Engineer: What is the starting design, and how does it sit?

The target is a colicin E3-like ribonuclease domain-containing protein from Mycobacteriales, possibly just one domain of it: MTYTPLPRDSPFLAGLERVSRNGGPHRFRDDDYIYEYDPTHGGELEIYNRQGYHRGVANVMTGEVIKPAVKGRRIDV

The binder is a nanobody: QVQLVESGGGLVQAGGSLRLSCAASGFTSSSPVIAWYRQAPGKEREWVAAINVRNGVAKYADSVKGRFTISRDNAKNTVYLQMNSLKPEDTAVYYCYVFRGGQYWGQGTQVTVSA

Predicted complex (target, then binder):
């Protein structure tokens, strides 16, 4: 298992608004979703709807959905 | 709604060049990222390049760095993939892709590079 730091030059992340937080994963958002960076698995984005329910996992560079939603996974919004 | 149309594919000899276009329509505001993917017969689809169309931040897969350049023409809502020094292993159907409230794929354009 490898830790991949948040990429500094992702085209997809550059289009997102960074959410300020006290601790926890790096969090971003757009009009539709909230994204949290997962440094495992080579670096991935966890996608959540605006109510905090998981919708899938995306490629950090492109936003391509690469894994489906995990039932019961959620975040505080 | 969102539509993506690729063009510019064709047959070219190794060492040659092609420029692909991805025309985007159905957006009401700027599309944040357009990506190119490719798929060769019997292989999984692979990412090639992506560009943030608002600020021009671009990124490339290692297999194409130094040979391919992604760019945007804001007036035409079109993203280009300039492919230079083409190799037979670049032969694939090339797709453009957008994630904006959902996943959108173009229909693809065939690129064939002969030895």
């Amino acid at each position: 298992m490898t830790y991949t730091p948040l990429p500094r030059d992702s085209p997809f992340l550059a289009g997102l608004e960074r959410v300020s937080r006290n601790g926890g994963p790096h969090r971003f958002r757009d009009d539709d979703y909230i994204y949290e960076y997962d440094p495992t698995h080579g670096g991935e984005l966890e996608i959540y709807n605006r109510q905090g329910y998981h919708r899938g996992v995306a490629n950090v560079m492109t936003g391509e959905v690469i894994k489906p939603a995990v039932k019961g996974r959620r975040i505080d919004v | 709604q969102v539509q993506l149309v690729e063009s510019g594919g064709g047959l070219v000899q190794a060492g040659g060049s092609l420029r692909l276009s991805c025309a985007a329509s159905g957006f009401t505001s700027s599309s944040p990222v357009i990506a190119w993917y490719r798929q060769a017969p019997g292989k999984e689809r692979e990412w090639v390049a992506a560009i943030n169309v608002r600020n021009g931040v671009a990124k490339y897969a290692d297999s194409v760095k130094g040979r391919f350049t992604i760019s945007r023409d804001n007036a035409k809502n079109t993203v280009y993939l300039q492919m230079n020094s083409l190799k037979p292993e670049d032969t694939a159907v090339y797709y453009c892709y957008v994630f904006r409230g959902g996943q959108y794929w173009g229909q693809g354009t065939q690129v064939t590079v002969s030895a």

Analyst: All structures and binding effects here come from a prediction model, with no laboratory measurement behind them. Numbering is sequential along each chain, not an antibody scheme.

The binder's Val33 in CDR1 and Ala50, Asn52, Val57 and Lys59 in CDR2 gather around the target's Pro11. Framework residues Tyr37, Trp47 and Trp105 meet the target loop from Met61 to Glu64. In CDR3, Tyr97 and Gln103 hydrogen bond to the target's backbone, while Phe99 lies against a hydrophobic patch. This design is our first template, meaning the best so far, on which each mutant is built and against which it is judged.

Engineer: How does F99Y/Q103E in CDR3 fare?

Analyst: It ranks worse. In the template, Phe99 touches the target's Phe12, Tyr33, Tyr35, Ile47, Gly63 and Val65, and Gln103 bonds to the Val65 backbone. The mutant has no reliable docked position. A hydroxyl may sit poorly in that greasy patch, or glutamate may be repelled by the target's Glu64, but the swaps cannot be separated.

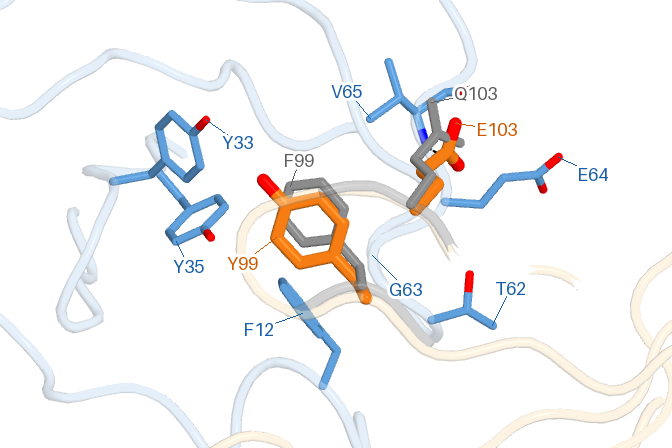
F99Y/Q103E near the target's Phe12, Tyr33, Tyr35 and Val65, with old side chains gray, new ones orange and target residues blue. Only one of the repeated predictions is pictured each time, with dashes for its possible hydrogen bonds; some don't hold up in repeat predictions, and the text doesn't count them.

Engineer: What about A35W/G101E, in CDR1 and CDR3?

Analyst: Predicted binding is much weaker. The binder's Ala35 rests against the target's Thr62, and Gly101 only grazes the target's Asp32 and Tyr33. The model cannot place the mutant with confidence. Tryptophan may be too bulky for alanine's space, and glutamate would bring negative charge toward an aspartate.

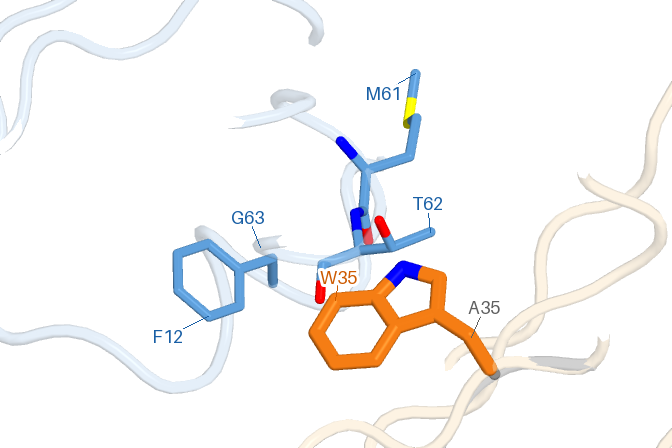
A35W laid onto the template's pose, near the target's Phe12, Met61 and Thr62.

Engineer: And A50K/F99L, in CDR2 and CDR3?

Analyst: It is far inferior by the score, with no dependable pose. The binder's Ala50 touches the target's Pro11, where a long, charged lysine could be hard to accommodate. Leucine keeps position 99 hydrophobic but lacks the broad ring that spans the patch. Either could be responsible.

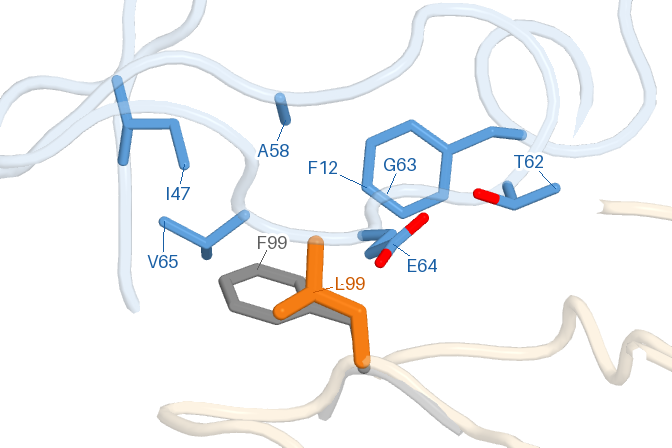
F99L laid onto the template's pose, near the target's Phe12, Ile47 and Val65.

Engineer: What does Y97K/G101P do to CDR3?

Analyst: The pair is predicted to be strongly deleterious. The binder's Tyr97 lies along the target's Gly63 and Glu64 and bonds to the Gly63 backbone, whereas the mutant's placement is uncertain. Lysine might seem to suit Glu64, but it gives up a flat ring, and proline may distort the loop where glycine allowed flexibility.

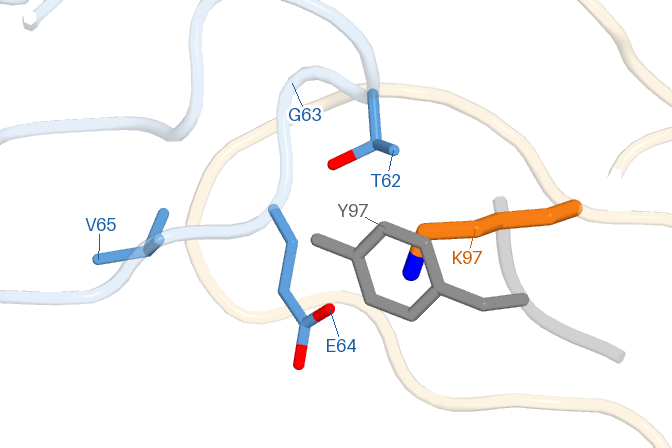
Y97K beside the target's Gly63 and Glu64.

Engineer: How about N52M/Q103R, in CDR2 and CDR3?

Analyst: It ranks far worse. Both original amides bond to the target's backbone, Asn52 at Pro11 and Gln103 at Val65. Methionine cannot donate such a bond, and arginine has a different reach. Those are plausible costs, though no trustworthy pose emerges to confirm them.

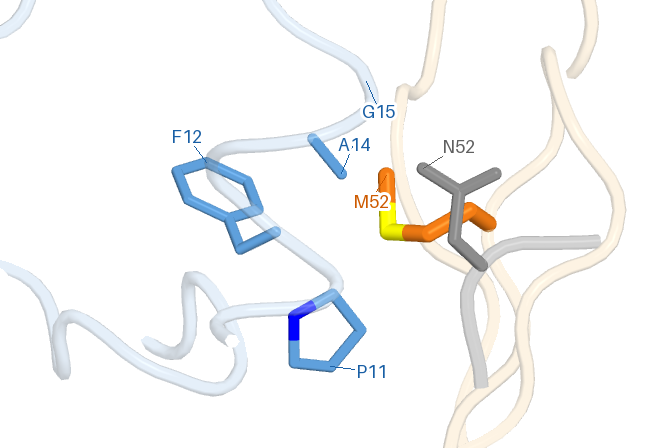
N52M near the target's Pro11, Phe12 and Ala14.

Engineer: What happens with A50S/R54I in CDR2?

Analyst: Predicted affinity is much lower, and the docking is unresolved. Serine puts a polar group where the binder's Ala50 meets the target's Pro11 ring, while the binder's Arg54 has no lasting target contact to lose. The contacts do little to explain so large a drop.

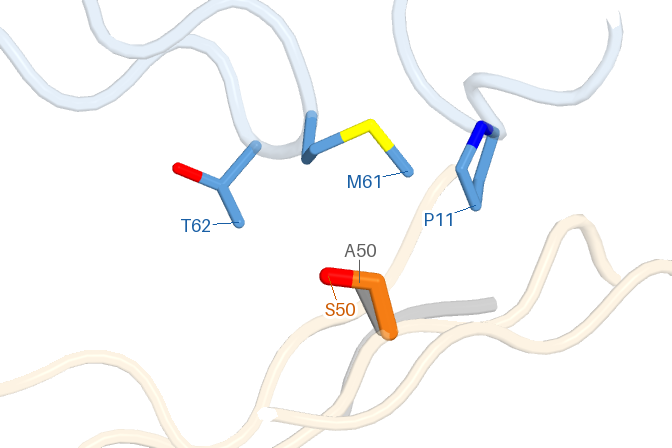
A50S near the target's Pro11, Met61 and Thr62.

Engineer: And V57Y alone, also in CDR2?

Analyst: It is predicted to be neutral, so the template stays. Valine touches the target's Pro11, while tyrosine reaches Ala14 instead, and the binder's Ser31 picks up the target's Gly15. The position apparently has room for a ring, with one contact traded for another.

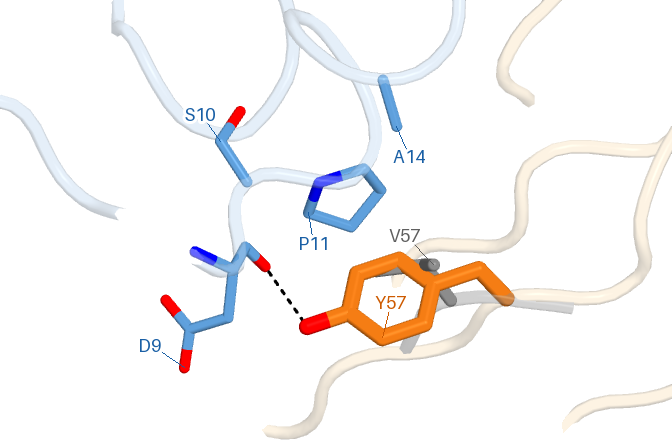
V57Y near the target's Pro11 and Ala14.

Engineer: What comes of P32I/V57L, in CDR1 and CDR2?

Analyst: It ranks better and becomes the template. Leu57 keeps valine's contact with the target's Pro11 and extends to Asp9. Neither proline nor isoleucine at binder position 32 steadily touches the target, but neighboring Ser31 now bonds to the target's Gly15 backbone, while the binder's Ala50 loses Pro11. Leucine's reach or a CDR1 freed of proline could each contribute.

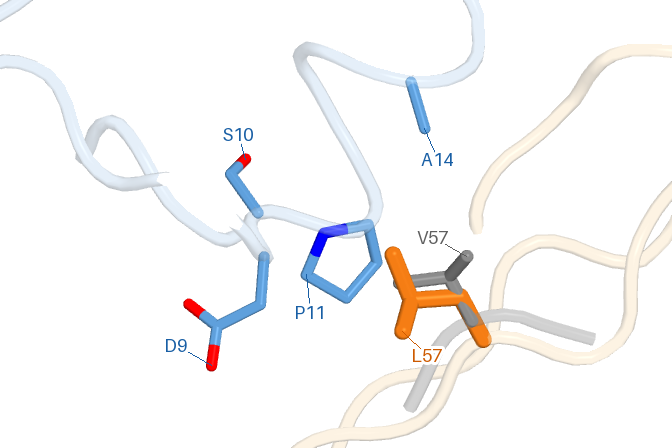
V57L near the target's Asp9 and Pro11.

Engineer: What about S31I/V33A in CDR1?

Analyst: Predicted binding is stronger, and both swaps carry forward. Ile31 gives up serine's bond to the target's Gly15 and makes no stable contact, but Ala33 still touches the target's Pro11 and Phe12, as valine did. Elsewhere, Ile32 meets the target's Gly15, Ala50 regains Pro11 and Trp105 touches Glu64, while Leu57 leaves Pro11. The smaller alanine may let the surfaces settle together, though neither swap is tested alone.

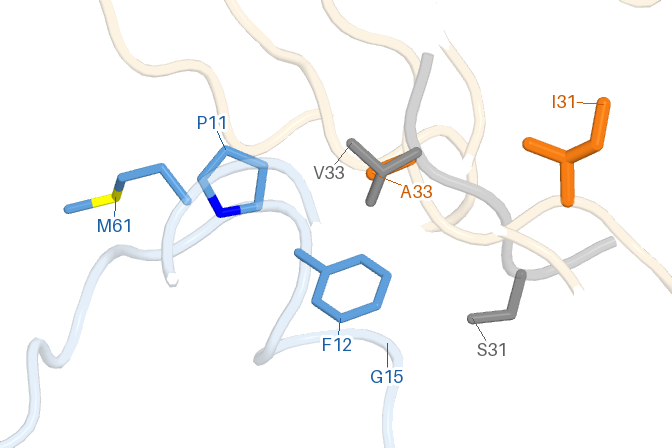
S31I/V33A near the target's Pro11, Phe12 and Gly15.

Engineer: How does Y97H in CDR3 compare?

Analyst: It is superior by the score and joins the template. Histidine stays against the target's Glu64 but drops tyrosine's contact and hydrogen bond with Gly63. Meanwhile the binder's Gln103 recovers its bond to the target's Val65 backbone. I infer that a smaller polar ring fits this loop more comfortably, and that tyrosine's bond is dispensable.

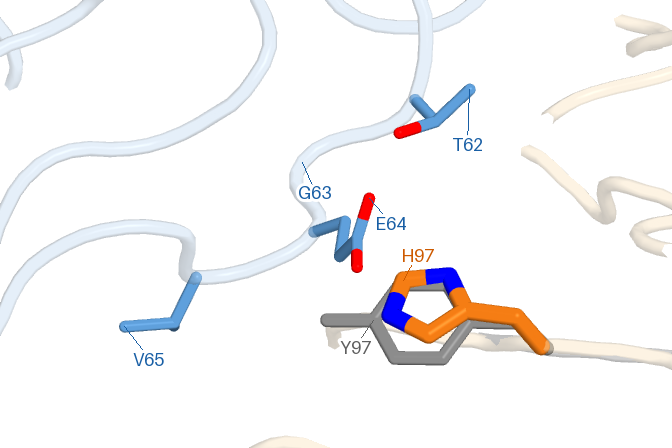
Y97H beside the target's Gly63 and Glu64.

Engineer: And A50I/F99S, in CDR2 and CDR3?

Analyst: It ranks far worse. Ile50 adds the target's Thr62 to alanine's Pro11 contact. Ser99 keeps Phe12 and Gly63, bonding to the latter's backbone, but loses the target's Tyr33, Tyr35, Ile47 and Val65. The binder's Ala33 and Ala35 also lose their contacts, although Leu57 regains Pro11 and Gln103 bonds to Gly63. Isoleucine may wedge the surfaces apart while serine leaves the patch uncovered.

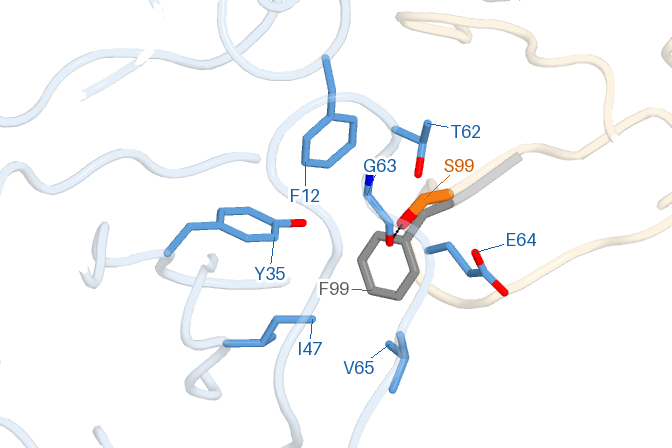
F99S near the target's Phe12, Tyr35, Ile47 and Gly63.

Engineer: What does Q103I in CDR3 do by itself?

Analyst: Predicted affinity is much lower. Glutamine touches the target's Glu64 and Val65 and bonds to the Val65 backbone, whereas isoleucine keeps only a nonpolar contact with Val65. A new salt bridge from the binder's Arg45 to Glu64 does not compensate. This suggests the amide matters even beside a hydrophobic target residue.

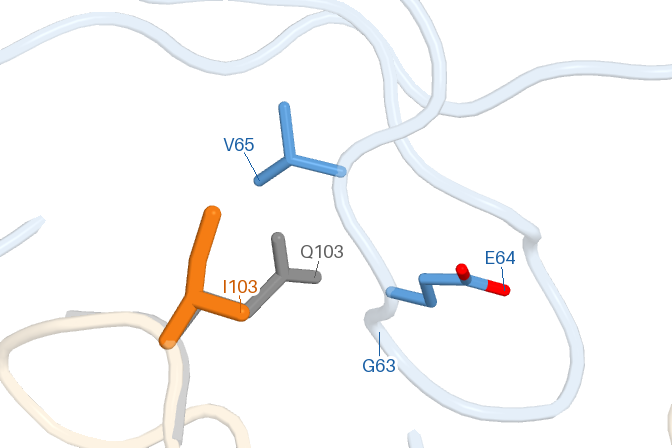
Q103I beside the target's Glu64 and Val65.

Engineer: How about N52D/Q103P, in CDR2 and CDR3?

Analyst: That mutant is far inferior by the score and has no credible pose. The template's bonds to the target's Pro11 and Val65 backbone are again at stake. Aspartate has asparagine's shape, but its charged side chain cannot donate a hydrogen bond, and proline has no donor even in its backbone. Either loss might suffice.

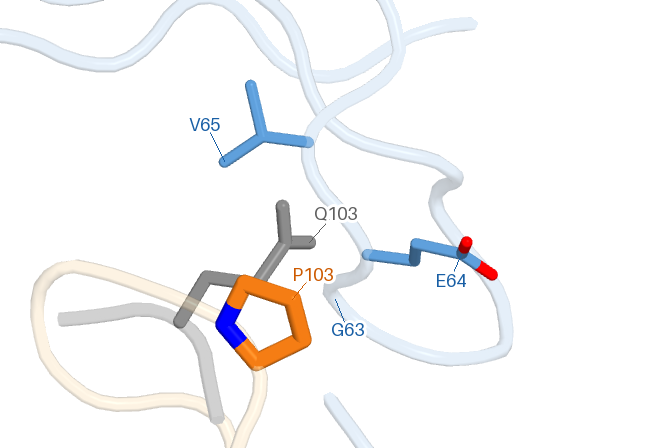
Q103P near the target's Gly63, Glu64 and Val65.

Engineer: And F99T alone in CDR3?

Analyst: It is predicted to be strongly deleterious. Like serine, threonine retains the target's Phe12 and Gly63 and bonds to the Gly63 backbone, but no longer reaches the target's Tyr33, Tyr35, Ile47 or Val65. The binder's Trp47 gains the target's Met61. With this swap isolated, the likely lesson is that an extra hydrogen bond cannot replace the ring's hydrophobic coverage.

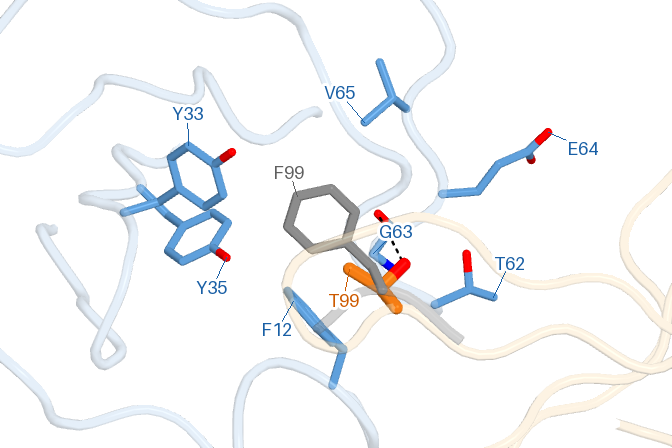
F99T near the target's Phe12, Tyr33, Tyr35 and Gly63.

Engineer: What about L57I in CDR2?

Analyst: Predicted binding is weaker. Isoleucine keeps leucine's contact with the target's Asp9 and adds Pro11, but the binder's Lys59 loses its salt bridge to Asp9 and its contact with Met61. Perhaps isoleucine's shape displaces that lysine. Branching near the backbone is an incomplete explanation, since valine shares it and coexists with the bridge.

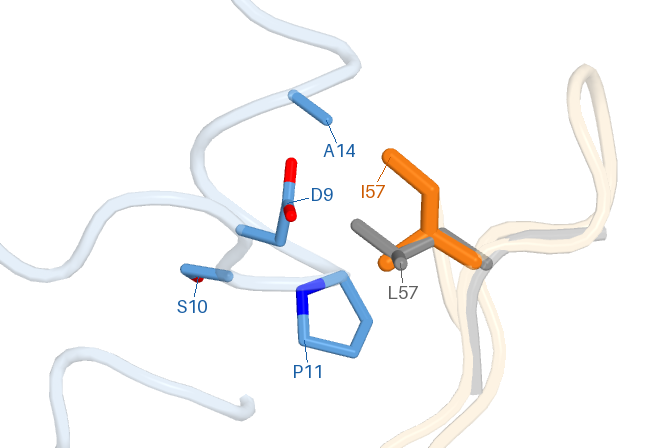
L57I near the target's Asp9 and Pro11.

Engineer: And N52Y, also in CDR2?

Analyst: It ranks far worse. The binder's Asn52 nestles against the target's Pro11 and bonds to its backbone, while the tyrosine mutant cannot be placed reliably. Tyrosine can donate a hydrogen bond, but probably from too far out. Together with the methionine and aspartate mutants, this points to a need for a short donor.

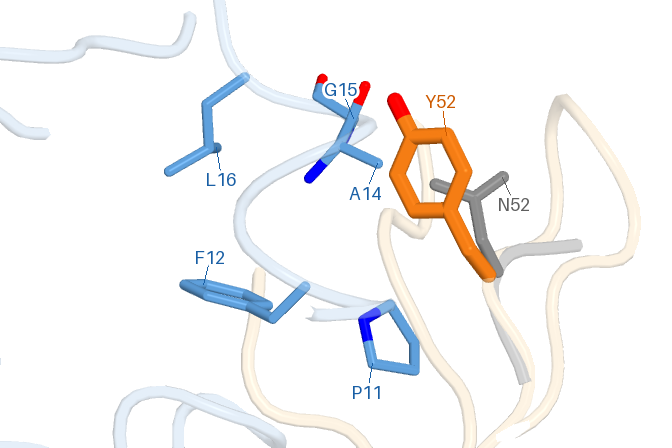
N52Y laid onto the template's pose, near the target's Pro11, Phe12 and Ala14.

Engineer: Which design comes out best overall?

Analyst: The one carrying S31I/P32I/V33A/V57L/Y97H: QVQLVESGGGLVQAGGSLRLSCAASGFTSSIIAIAWYRQAPGKEREWVAAINVRNGLAKYADSVKGRFTISRDNAKNTVYLQMNSLKPEDTAVYYCHVFRGGQYWGQGTQVTVSA

It ranks far better than the start, and its predicted interface is confident. It also shows a salt bridge between the binder's Arg100 and the target's Asp30.

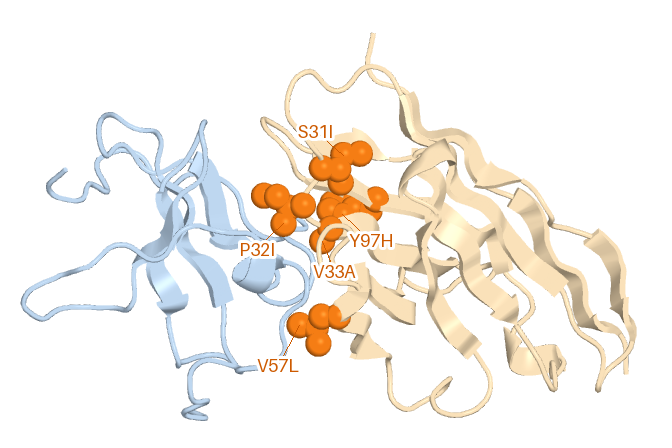
The whole final complex, with the target pale blue, the binder pale orange and side chains that differ from the start as orange spheres.

Engineer: So what does this target want from a binder?

Analyst: The predictions favor phenylalanine at binder position 99, covering the patch around the target's Phe12, Tyr33, Tyr35, Ile47 and Val65. They also favor neutral amides for the target's backbone, with Asn52 at Pro11 and Gln103 at Val65. Beside the target's Glu64, histidine is preferred to tyrosine at position 97, and the unchanged framework Tyr37 bonds to Thr62 and Glu64. Near the target's Asp9, leucine is preferred to isoleucine at 57, preserving the binder's Lys59 salt bridge.

Small alanines at binder positions 33, 35 and 50, and glycine at 101, appear to suit the fit, though that evidence comes only from paired swaps. The predictions argue against shrinking Phe99, replacing either amide or, less certainly, crowding those small positions with bulk or charge.